# Reading a nanobody interface with a DUF2007 protein

The target is a DUF2007 domain-containing protein from a Rikenellaceae bacterium: MKDTKMDSTSLIALARFDRAEQLAVARSILDNANIDSVVRNEYTATILPLGDNFAAELMVREEDAARASRLLRDFIKGI

The binder is a nanobody, starting as: QVQLVESGGGLVQPGRSLRLSCAASGYSSRFAYMAWYRQAPGKQRELVASIDINGITDYADSVKGRFTISRDNGKNTVYLQMNSLKPEDTAVYYCNVRASSYWGQGTQVTVSS

In silico complex, binder last:
């Protein structure tokens, strides 16, 4: 019988990246492991003129969170 | 947007204990990584301890064996049990969830001999 709540759309927030190249590496690691990810951008209401307005939250489905966390742990530590 | 509220700081004598708490709210998702940082006057903020969704922890060398990070798996709440406190532990302590750019006000810990 099919579960009525097989996969919630619950997302687990893995990490924030302040640089696009860091996000790209993290997503590549997950892609190579066939883990779907989504990105949400965060911005303050006021952005300083320093050009650091990139802030991306990387998120995965709850069912993938344990594996995604293991895969990204060393990368997140090194940045 | 996420809000972080730290509590549990205070003034204590060396060798005593404190337990810090942090609640993250304003965000519907759980966080895979939660951490405690500290910042002493004139110094950069440093990582003290972290815990991931699998329960794997990391500690700064200066606090290993004395501090224990833990989390409530059903909530975005993280704790730091600080035993055998030293004057060198004096700092403002912050929690952070690594998935957010926001920081709370922190909680002051002062260890005075």
């Amino acid at each position: 019988m099919k579960d009525t709540k097989m996969d919630s759309t619950s997302l687990i927030a893995l990490a924030r990246f302040d640089r696009a190249e860091q996000l790209a590496v993290a997503r590549s690691i997950l892609d190579n492991a066939n883990i779907d990810s989504v990105v949400r951008n965060e911005y303050t209401a006021t952005i300083l003129p320093l050009g650091d307005n990139f802030a991306a939250e990387l998120m995965v489905r709850e069912e993938d969170a344990a594996r995604a966390s293991r895969l990204l742990r060393d990368f997140i530590k090194g940045i | 947007q996420v809000q972080l509220v730290e509590s549990g700081g205070g003034l204590v004598q060396p060798g005593r204990s404190l337990r810090l708490s942090c609640a993250a709210s304003g965000y519907s998702s759980r966080f895979a990584y939660m951490a405690w940082y500290r910042q002493a006057p004139g110094k950069q903020r440093e990582l003290v301890a972290s815990i991931d969704i699998n329960g794997i922890t990391d500690y700064a060398d200066s606090v290993k064996g004395r501090f224990t990070i833990s989390r409530d798996n059903g909530k975005n709440t993280v704790y730091l049990q600080m035993n055998s406190l030293k004057p060198e532990d004096t700092a403002v302590y912050y929690c952070n969830v690594r998935a957010s750019s926001y920081w709370g006000q922190g909680t002051q810990v002062t260890v005075s001999s």

Numbering is sequential along each chain, not an antibody scheme. All structures and binding outcomes here are computed, not measured.

The target site includes a strand from Leu11 to Phe17, neighbouring strand residues Arg40, Glu42 and Glu57, and a helical face from Glu62 to Lys77. The binder's CDR1 and CDR3 loops lie along the strand, while CDR2 meets the helix. Below, residues not marked as the target's are the binder's. Each mutant is compared with the parent, the best design so far, and replaces it only by improving on it.

## CDR1 and the target's strands

Problem: Y27L/A32F/Y102M: keep or toss, binding-wise?

Solution: Toss; predicted binding worsens greatly. In the parent, Tyr27 hydrogen-bonds to target Glu57, Ala32 sits against target Leu14, and Tyr102 grazes target Glu42. Phenylalanine may crowd position 32, but the mutant has no reliable pose to inspect.

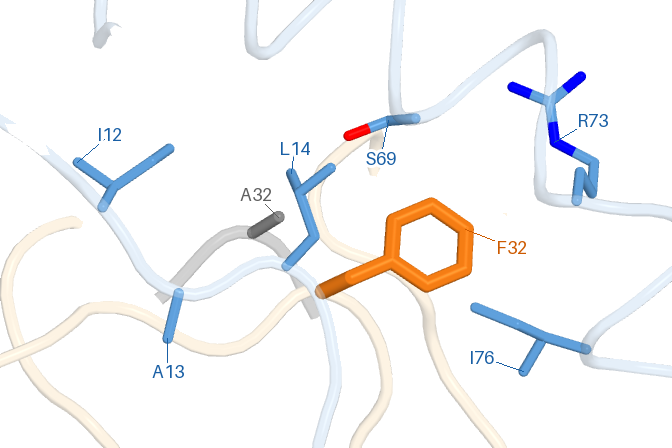
A32F near target Ala13 and Leu14, with the old side chain gray, the new one orange and target residues blue. Throughout, dashed lines are the polar contacts of just the one model drawn; the text follows the consensus of the predictions, so the two can differ.

Problem: Does Y27S/S29Y improve predicted binding?

Solution: Yes, and this becomes the parent. Ser27 gives up the contact with target Glu57, and Tyr29 takes over the hydrogen bond. Where Ser29 bonded to the backbone of target Leu11, the ring now covers target Leu11, Ala13 and Met59, plausibly burying more nonpolar surface.

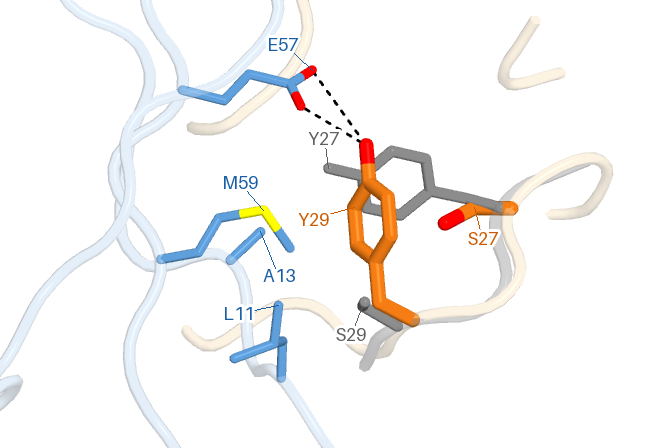
Y27S/S29Y with target Leu11, Ala13, Glu57 and Met59.

Problem: Is S28N/F31Y/Y33F an upgrade?

Solution: Yes, a large predicted upgrade, and it is carried forward. Tyr33 only brushed target Leu14, whereas Phe33 nestles against target Ser69, Arg73 and Ile76. Tyr31 keeps its contact with target Ala13, Asn28 contributes little contact, and Tyr29 gains a hydrogen bond to target Arg40. Phe33 is a plausible cause, though it is not tested alone.

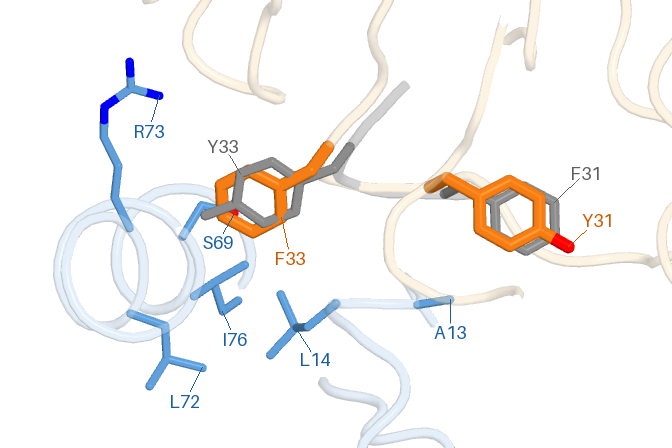
F31Y/Y33F with target Ala13, Ser69, Arg73 and Ile76.

Problem: In which direction does Y29R/I56V/R98L push binding?

Solution: Downward, in the prediction. Arg29 forms salt bridges with target Glu42 and Glu57, but puts a positive charge beside target Arg40, tyrosine's former partner. Val56 still meets target Arg73, while Leu98 loses arginine's packing on target Ile76. Repulsion and lost packing may outweigh the new bridges.

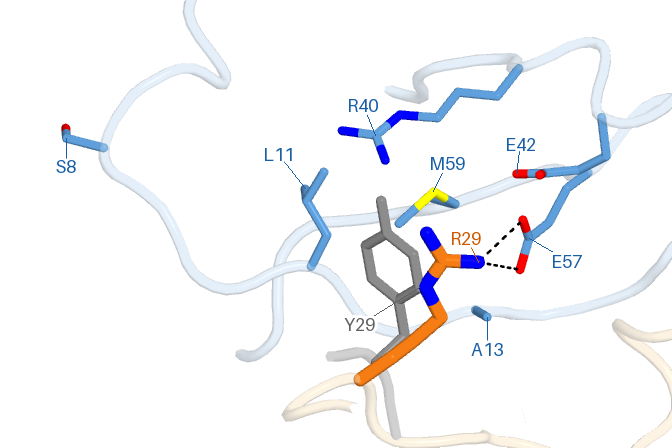
Y29R among target Arg40, Glu42 and Glu57.

## The loops across strand and helix

Problem: Does Y29L/I53Y/A99G give better predicted affinity than the parent has?

Solution: No, much poorer, and the pose is uncertain. Leucine cannot make Tyr29's hydrogen bond, tyrosine may be too bulky where Ile53 meets target Ile12 and Ala65, and glycine removes the Ala99 methyl from target Ala13 and Ala15.

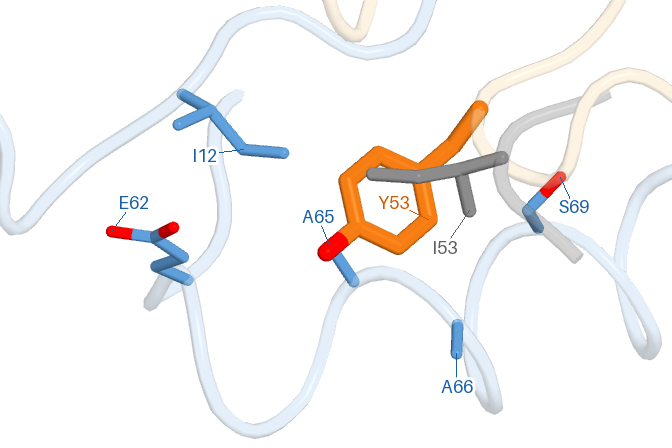
I53Y near target Ile12 and Ala65.

Problem: Does binding get worse or better with Y29F/D58M/A99M?

Solution: Much worse, the model suggests, with no dependable pose. The changes remove the Tyr29 hydroxyl that reaches target Arg40, neutralize Asp58 opposite target Arg73 and Lys77, and enlarge Ala99. Any of these could matter.

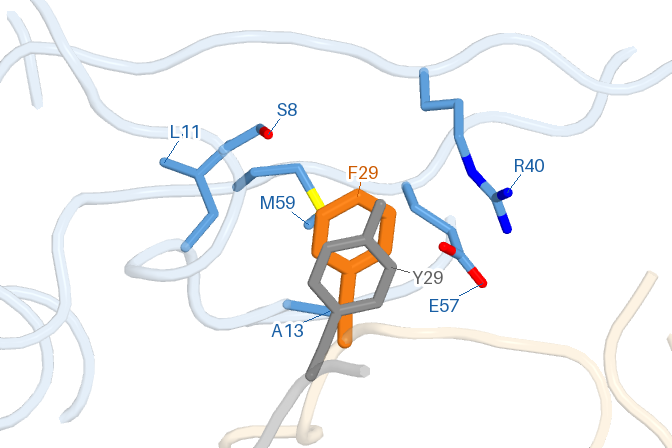
Y29F near target Leu11, Arg40 and Met59.

Problem: N28W/Y29F/T57I: keep or toss?

Solution: Toss; predicted binding falls sharply, again without a settled pose. Asn28 and Thr57 hardly meet the target in the parent. Losing the Tyr29 hydroxyl is a recurring suspect, though the bulky tryptophan could also interfere.

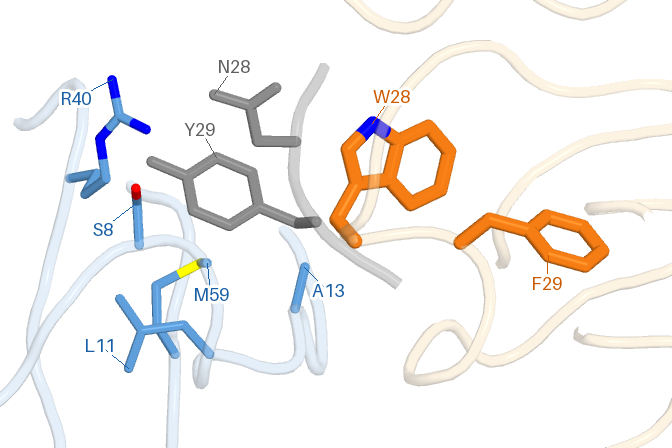
N28W/Y29F, with the mutant laid onto the parent's pose near target Ser8, Leu11 and Arg40.

## CDR3 and its neighbours

Problem: Does R98K/S100N improve predicted binding?

Solution: No, it makes it worse. Lys98 keeps the charge and the packing on target Ile76, but loses the backbone hydrogen bond to target Arg16. Asn100, like serine, only skims that residue. Ala99 and Ser101 also lose their packing, suggesting that CDR3 loosens from the strand.

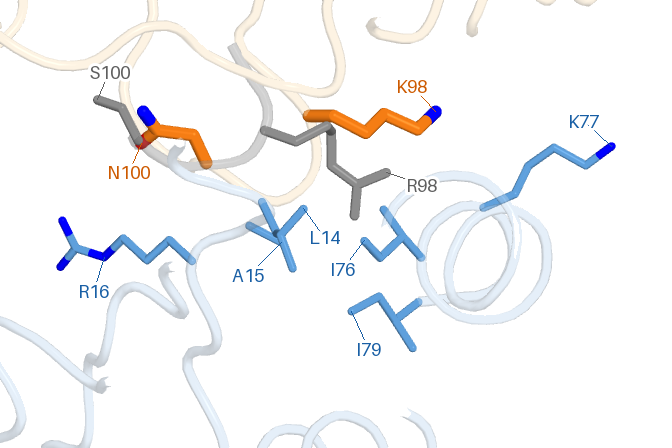
R98K/S100N near target Arg16 and Ile76.

Problem: Is F33T/N54D/R98W an upgrade?

Solution: No, a large predicted downgrade, in a different pose. Asp54 trades its hold on target Ala66 for salt bridges with target Arg70 and Arg73. Trp98 lies against target Ile76 and Lys77 without the backbone bond to target Arg16. Thr33 loses the ring's helix packing, which the added contacts apparently cannot replace.

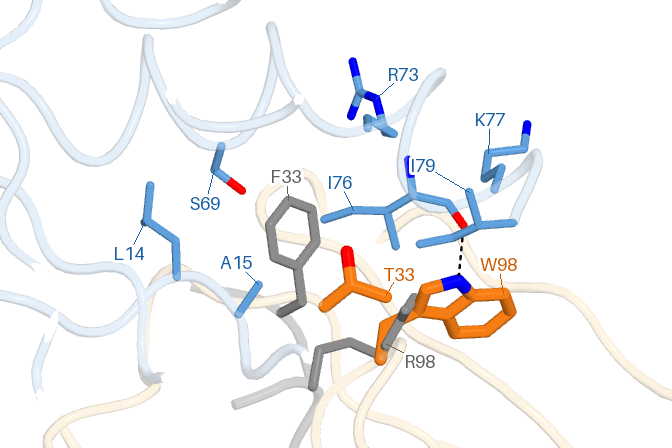
F33T/R98W near target Ser69, Arg73, Ile76 and Lys77.

Problem: In which direction does I53G/A99P/Y102D push binding?

Solution: Upward, by prediction, making this the new parent. The pose shifts. Gly53 abandons isoleucine's packing and bonds through its backbone to target Ser69. Pro99 meets target Phe17 and Ile79, whereas alanine met target Ala13 and Ala15. Asp102 turns an idle position into a salt bridge with target Arg16. Gly26 and Ser27 take over from Tyr29 at target Arg40, so the gain may reflect the whole rearrangement.

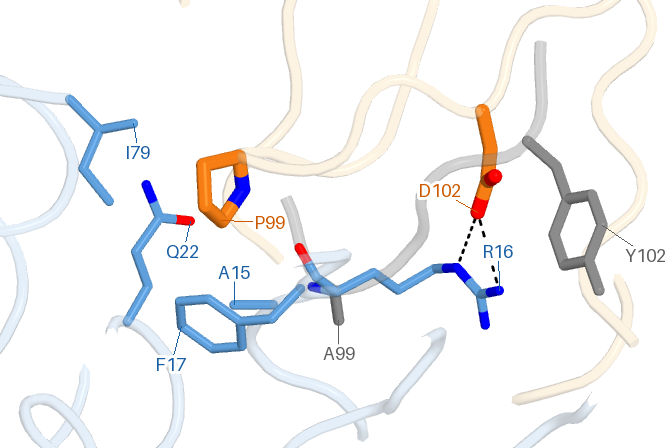
A99P/Y102D near target Arg16, Phe17 and Ile79, with the previous binder laid onto the mutant's pose.

Problem: Does N54S/P99N/S100Q give better predicted affinity than the parent has?

Solution: No, much poorer. Ser54 loses the hydrogen bond to target Ala66, and polar Asn99 leaves the hydrophobic target Phe17 and Ile79. Both Gln100 and Arg98 lose backbone bonds to target Arg16, so CDR3 seems to peel away.

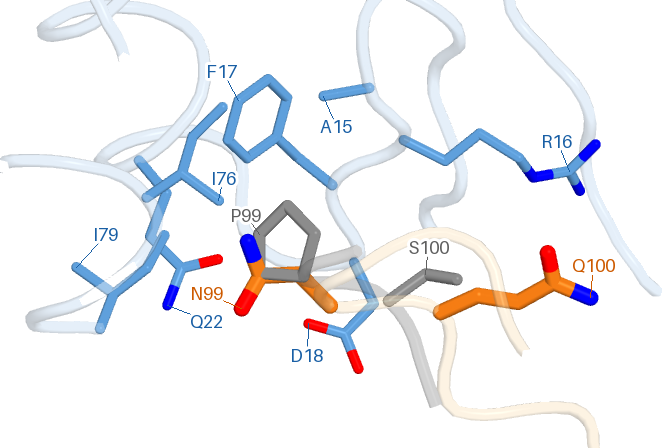
P99N/S100Q near target Arg16, Phe17 and Ile79.

Problem: Does binding get worse or better with N28D/R30T/P99V?

Solution: Most likely neither, by the model, so the parent stays. Asp28 keeps asparagine's contacts with target Ile12 and Ala13. Thr30 drops the salt bridge to target Glu62, but Tyr31 gains a hydrogen bond there. Val99 still covers target Phe17 and Ile79, suggesting that a compact nonpolar residue suffices.

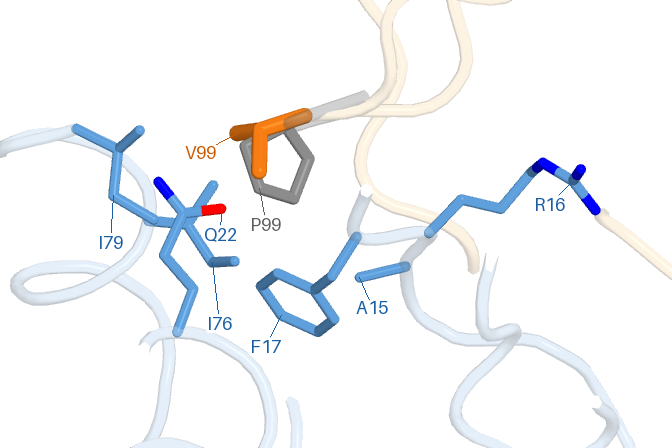
P99V beside target Phe17 and Ile79.

## Position 33 and the helical face

Problem: F33P/S100L/S101T: keep or toss?

Solution: Toss; predicted binding worsens greatly. Phe33 packs against target Ser69, Leu72, Arg73 and Ile76, but proline keeps only the last. Lacking a backbone NH, it also loses the bond to target Leu14. Leu100 adds packing on target Asp18, while Thr101 loses serine's backbone bond there.

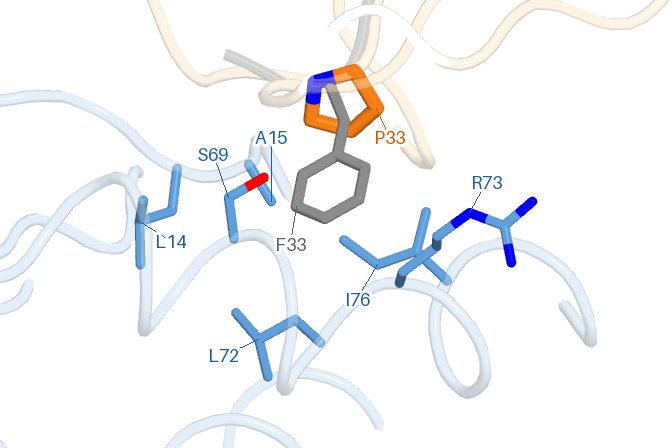
F33P near target Leu14, Leu72 and Ile76.

Problem: Does G26L/F33Y/S101N improve predicted binding?

Solution: No, it makes it worse. Tyr33 gains a hydrogen bond to target Arg73 but loses target Ser69 and Leu72, perhaps because the hydroxyl displaces the ring. Leu26 and Asn101 give up hydrogen bonds to target Arg40 and Asp18, respectively.

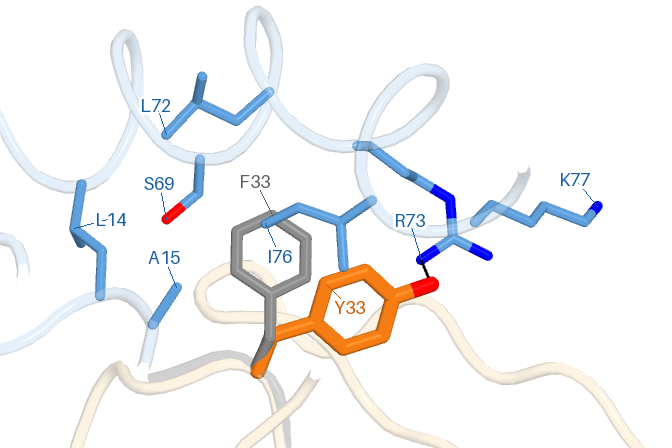
F33Y near target Ser69, Leu72 and Arg73.

Problem: Is Y31F/A32P/F33Y an upgrade?

Solution: No, a large predicted downgrade. Phe31 leaves target Ile12, Glu62 and Ala65, and Pro32 only grazes target Leu14, which alanine packed against. Tyr33 slides toward target Lys77 and loses its backbone bond to target Leu14. Proline may distort this stretch of CDR1.

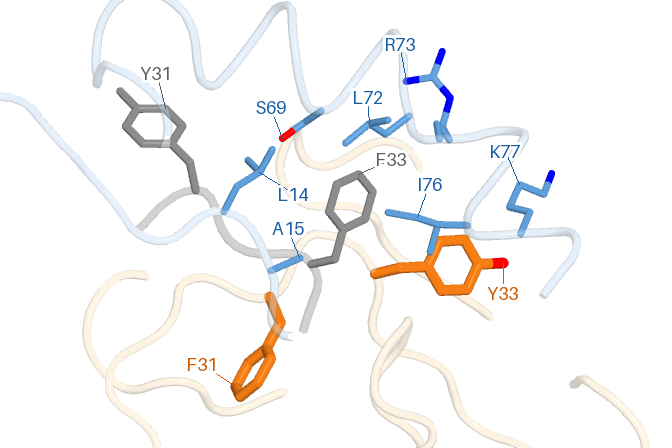
Y31F/F33Y with target Leu14, Ile76 and Lys77.

## Around target Arg16 and along the strand

Problem: In which direction does G53S/V97D/D102E push binding?

Solution: Steeply downward, in the prediction. Ser53 still bonds to target Ser69, and both Asp97 and Glu102 pair with target Arg16. However, Val97's packing on target Ala15 and Arg16 disappears, as do the bonds from Gly26 and Ser27 to target Arg40. Burying a charge in valine's place may be costly.

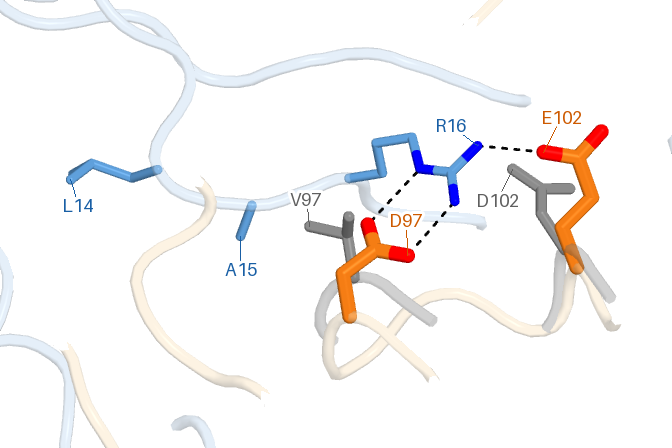
V97D/D102E near target Ala15 and Arg16.

Problem: Does Y29S/Y31F/R98Y give better predicted affinity than the parent has?

Solution: No, much poorer, and the pose shifts. Ser29 bonds to target Arg40 and Glu57 but lacks the ring's packing. Phe31 moves from the helix to target Ala13 and Glu57, and Tyr98 loses arginine's bond to the backbone of target Ile76. Asn28 also leaves the strand, suggesting that CDR1 slips out of register.

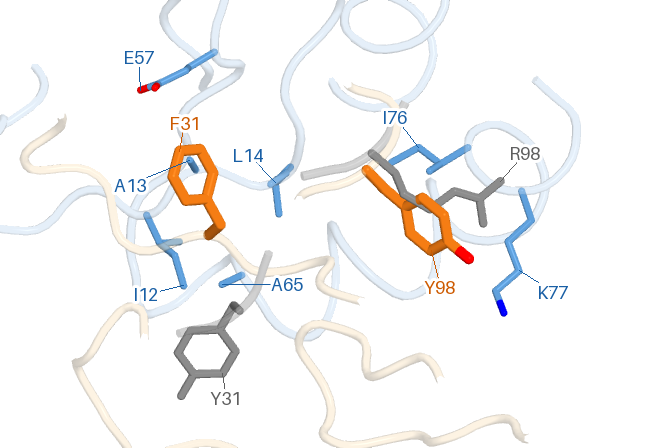
Y31F/R98Y with target Ala13, Glu57, Ala65 and Ile76.

Problem: Does binding get worse or better with N28R/S100Y?

Solution: Most likely neither, by the model, and the parent stays. Both positions keep their backbone bonds. Arg28 adds a salt bridge to target Glu62, and Tyr100 spreads onto target Phe17 and Asp18. Asp102 loses its bridge to target Arg16, possibly offsetting those gains.

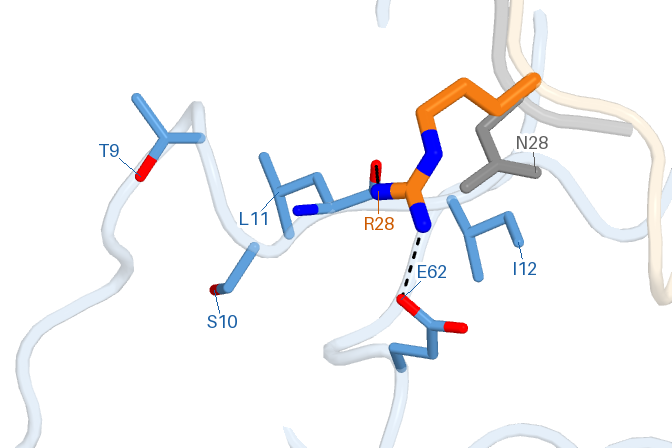
N28R near target Leu11, Ile12 and Glu62.

## What the target wants

The best design carries Y27S/S28N/S29Y/F31Y/Y33F/I53G/A99P/Y102D, and is predicted to bind far better than the start, with a confidently modelled interface: QVQLVESGGGLVQPGRSLRLSCAASGSNYRYAFMAWYRQAPGKQRELVASIDGNGITDYADSVKGRFTISRDNGKNTVYLQMNSLKPEDTAVYYCNVRPSSDWGQGTQVTVSS

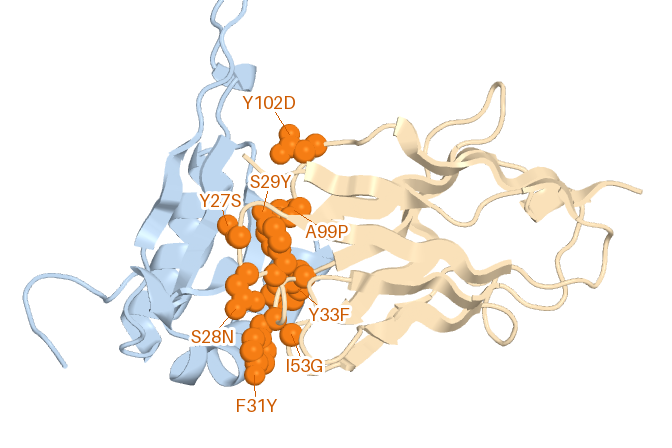
The final complex, with the target pale blue, the binder pale orange and side chains that differ from the start as orange spheres.

The predictions favor backbone pairing along the target strand, from binder position 28 to target Ala13, 33 to target Leu14, and 98 and 100 to target Arg16. Side chains can vary at 28 and 100 while these bonds survive. Around them, the favored residues are Tyr29 by target Ala13 and Glu57, Tyr31 by target Ile12 and Ala65, and Phe33 against the helix. Position 99 suits proline or valine facing target Phe17 and Ile79, with small residues at 26, 32 and 53 and nonpolar Val97.

Polar contacts complete the favored interface: Asp52, Asp58 and Asp102 face target Arg73, Lys77 and Arg16, while Asn54 and Arg98 bond to the helix backbone and Ser101 to target Asp18.

The predictions discourage proline at 32 or 33, replacing Tyr29 or Arg98, and trading nonpolar packing for extra salt bridges. Because changes always come in groups, these preferences remain inferences about individual positions.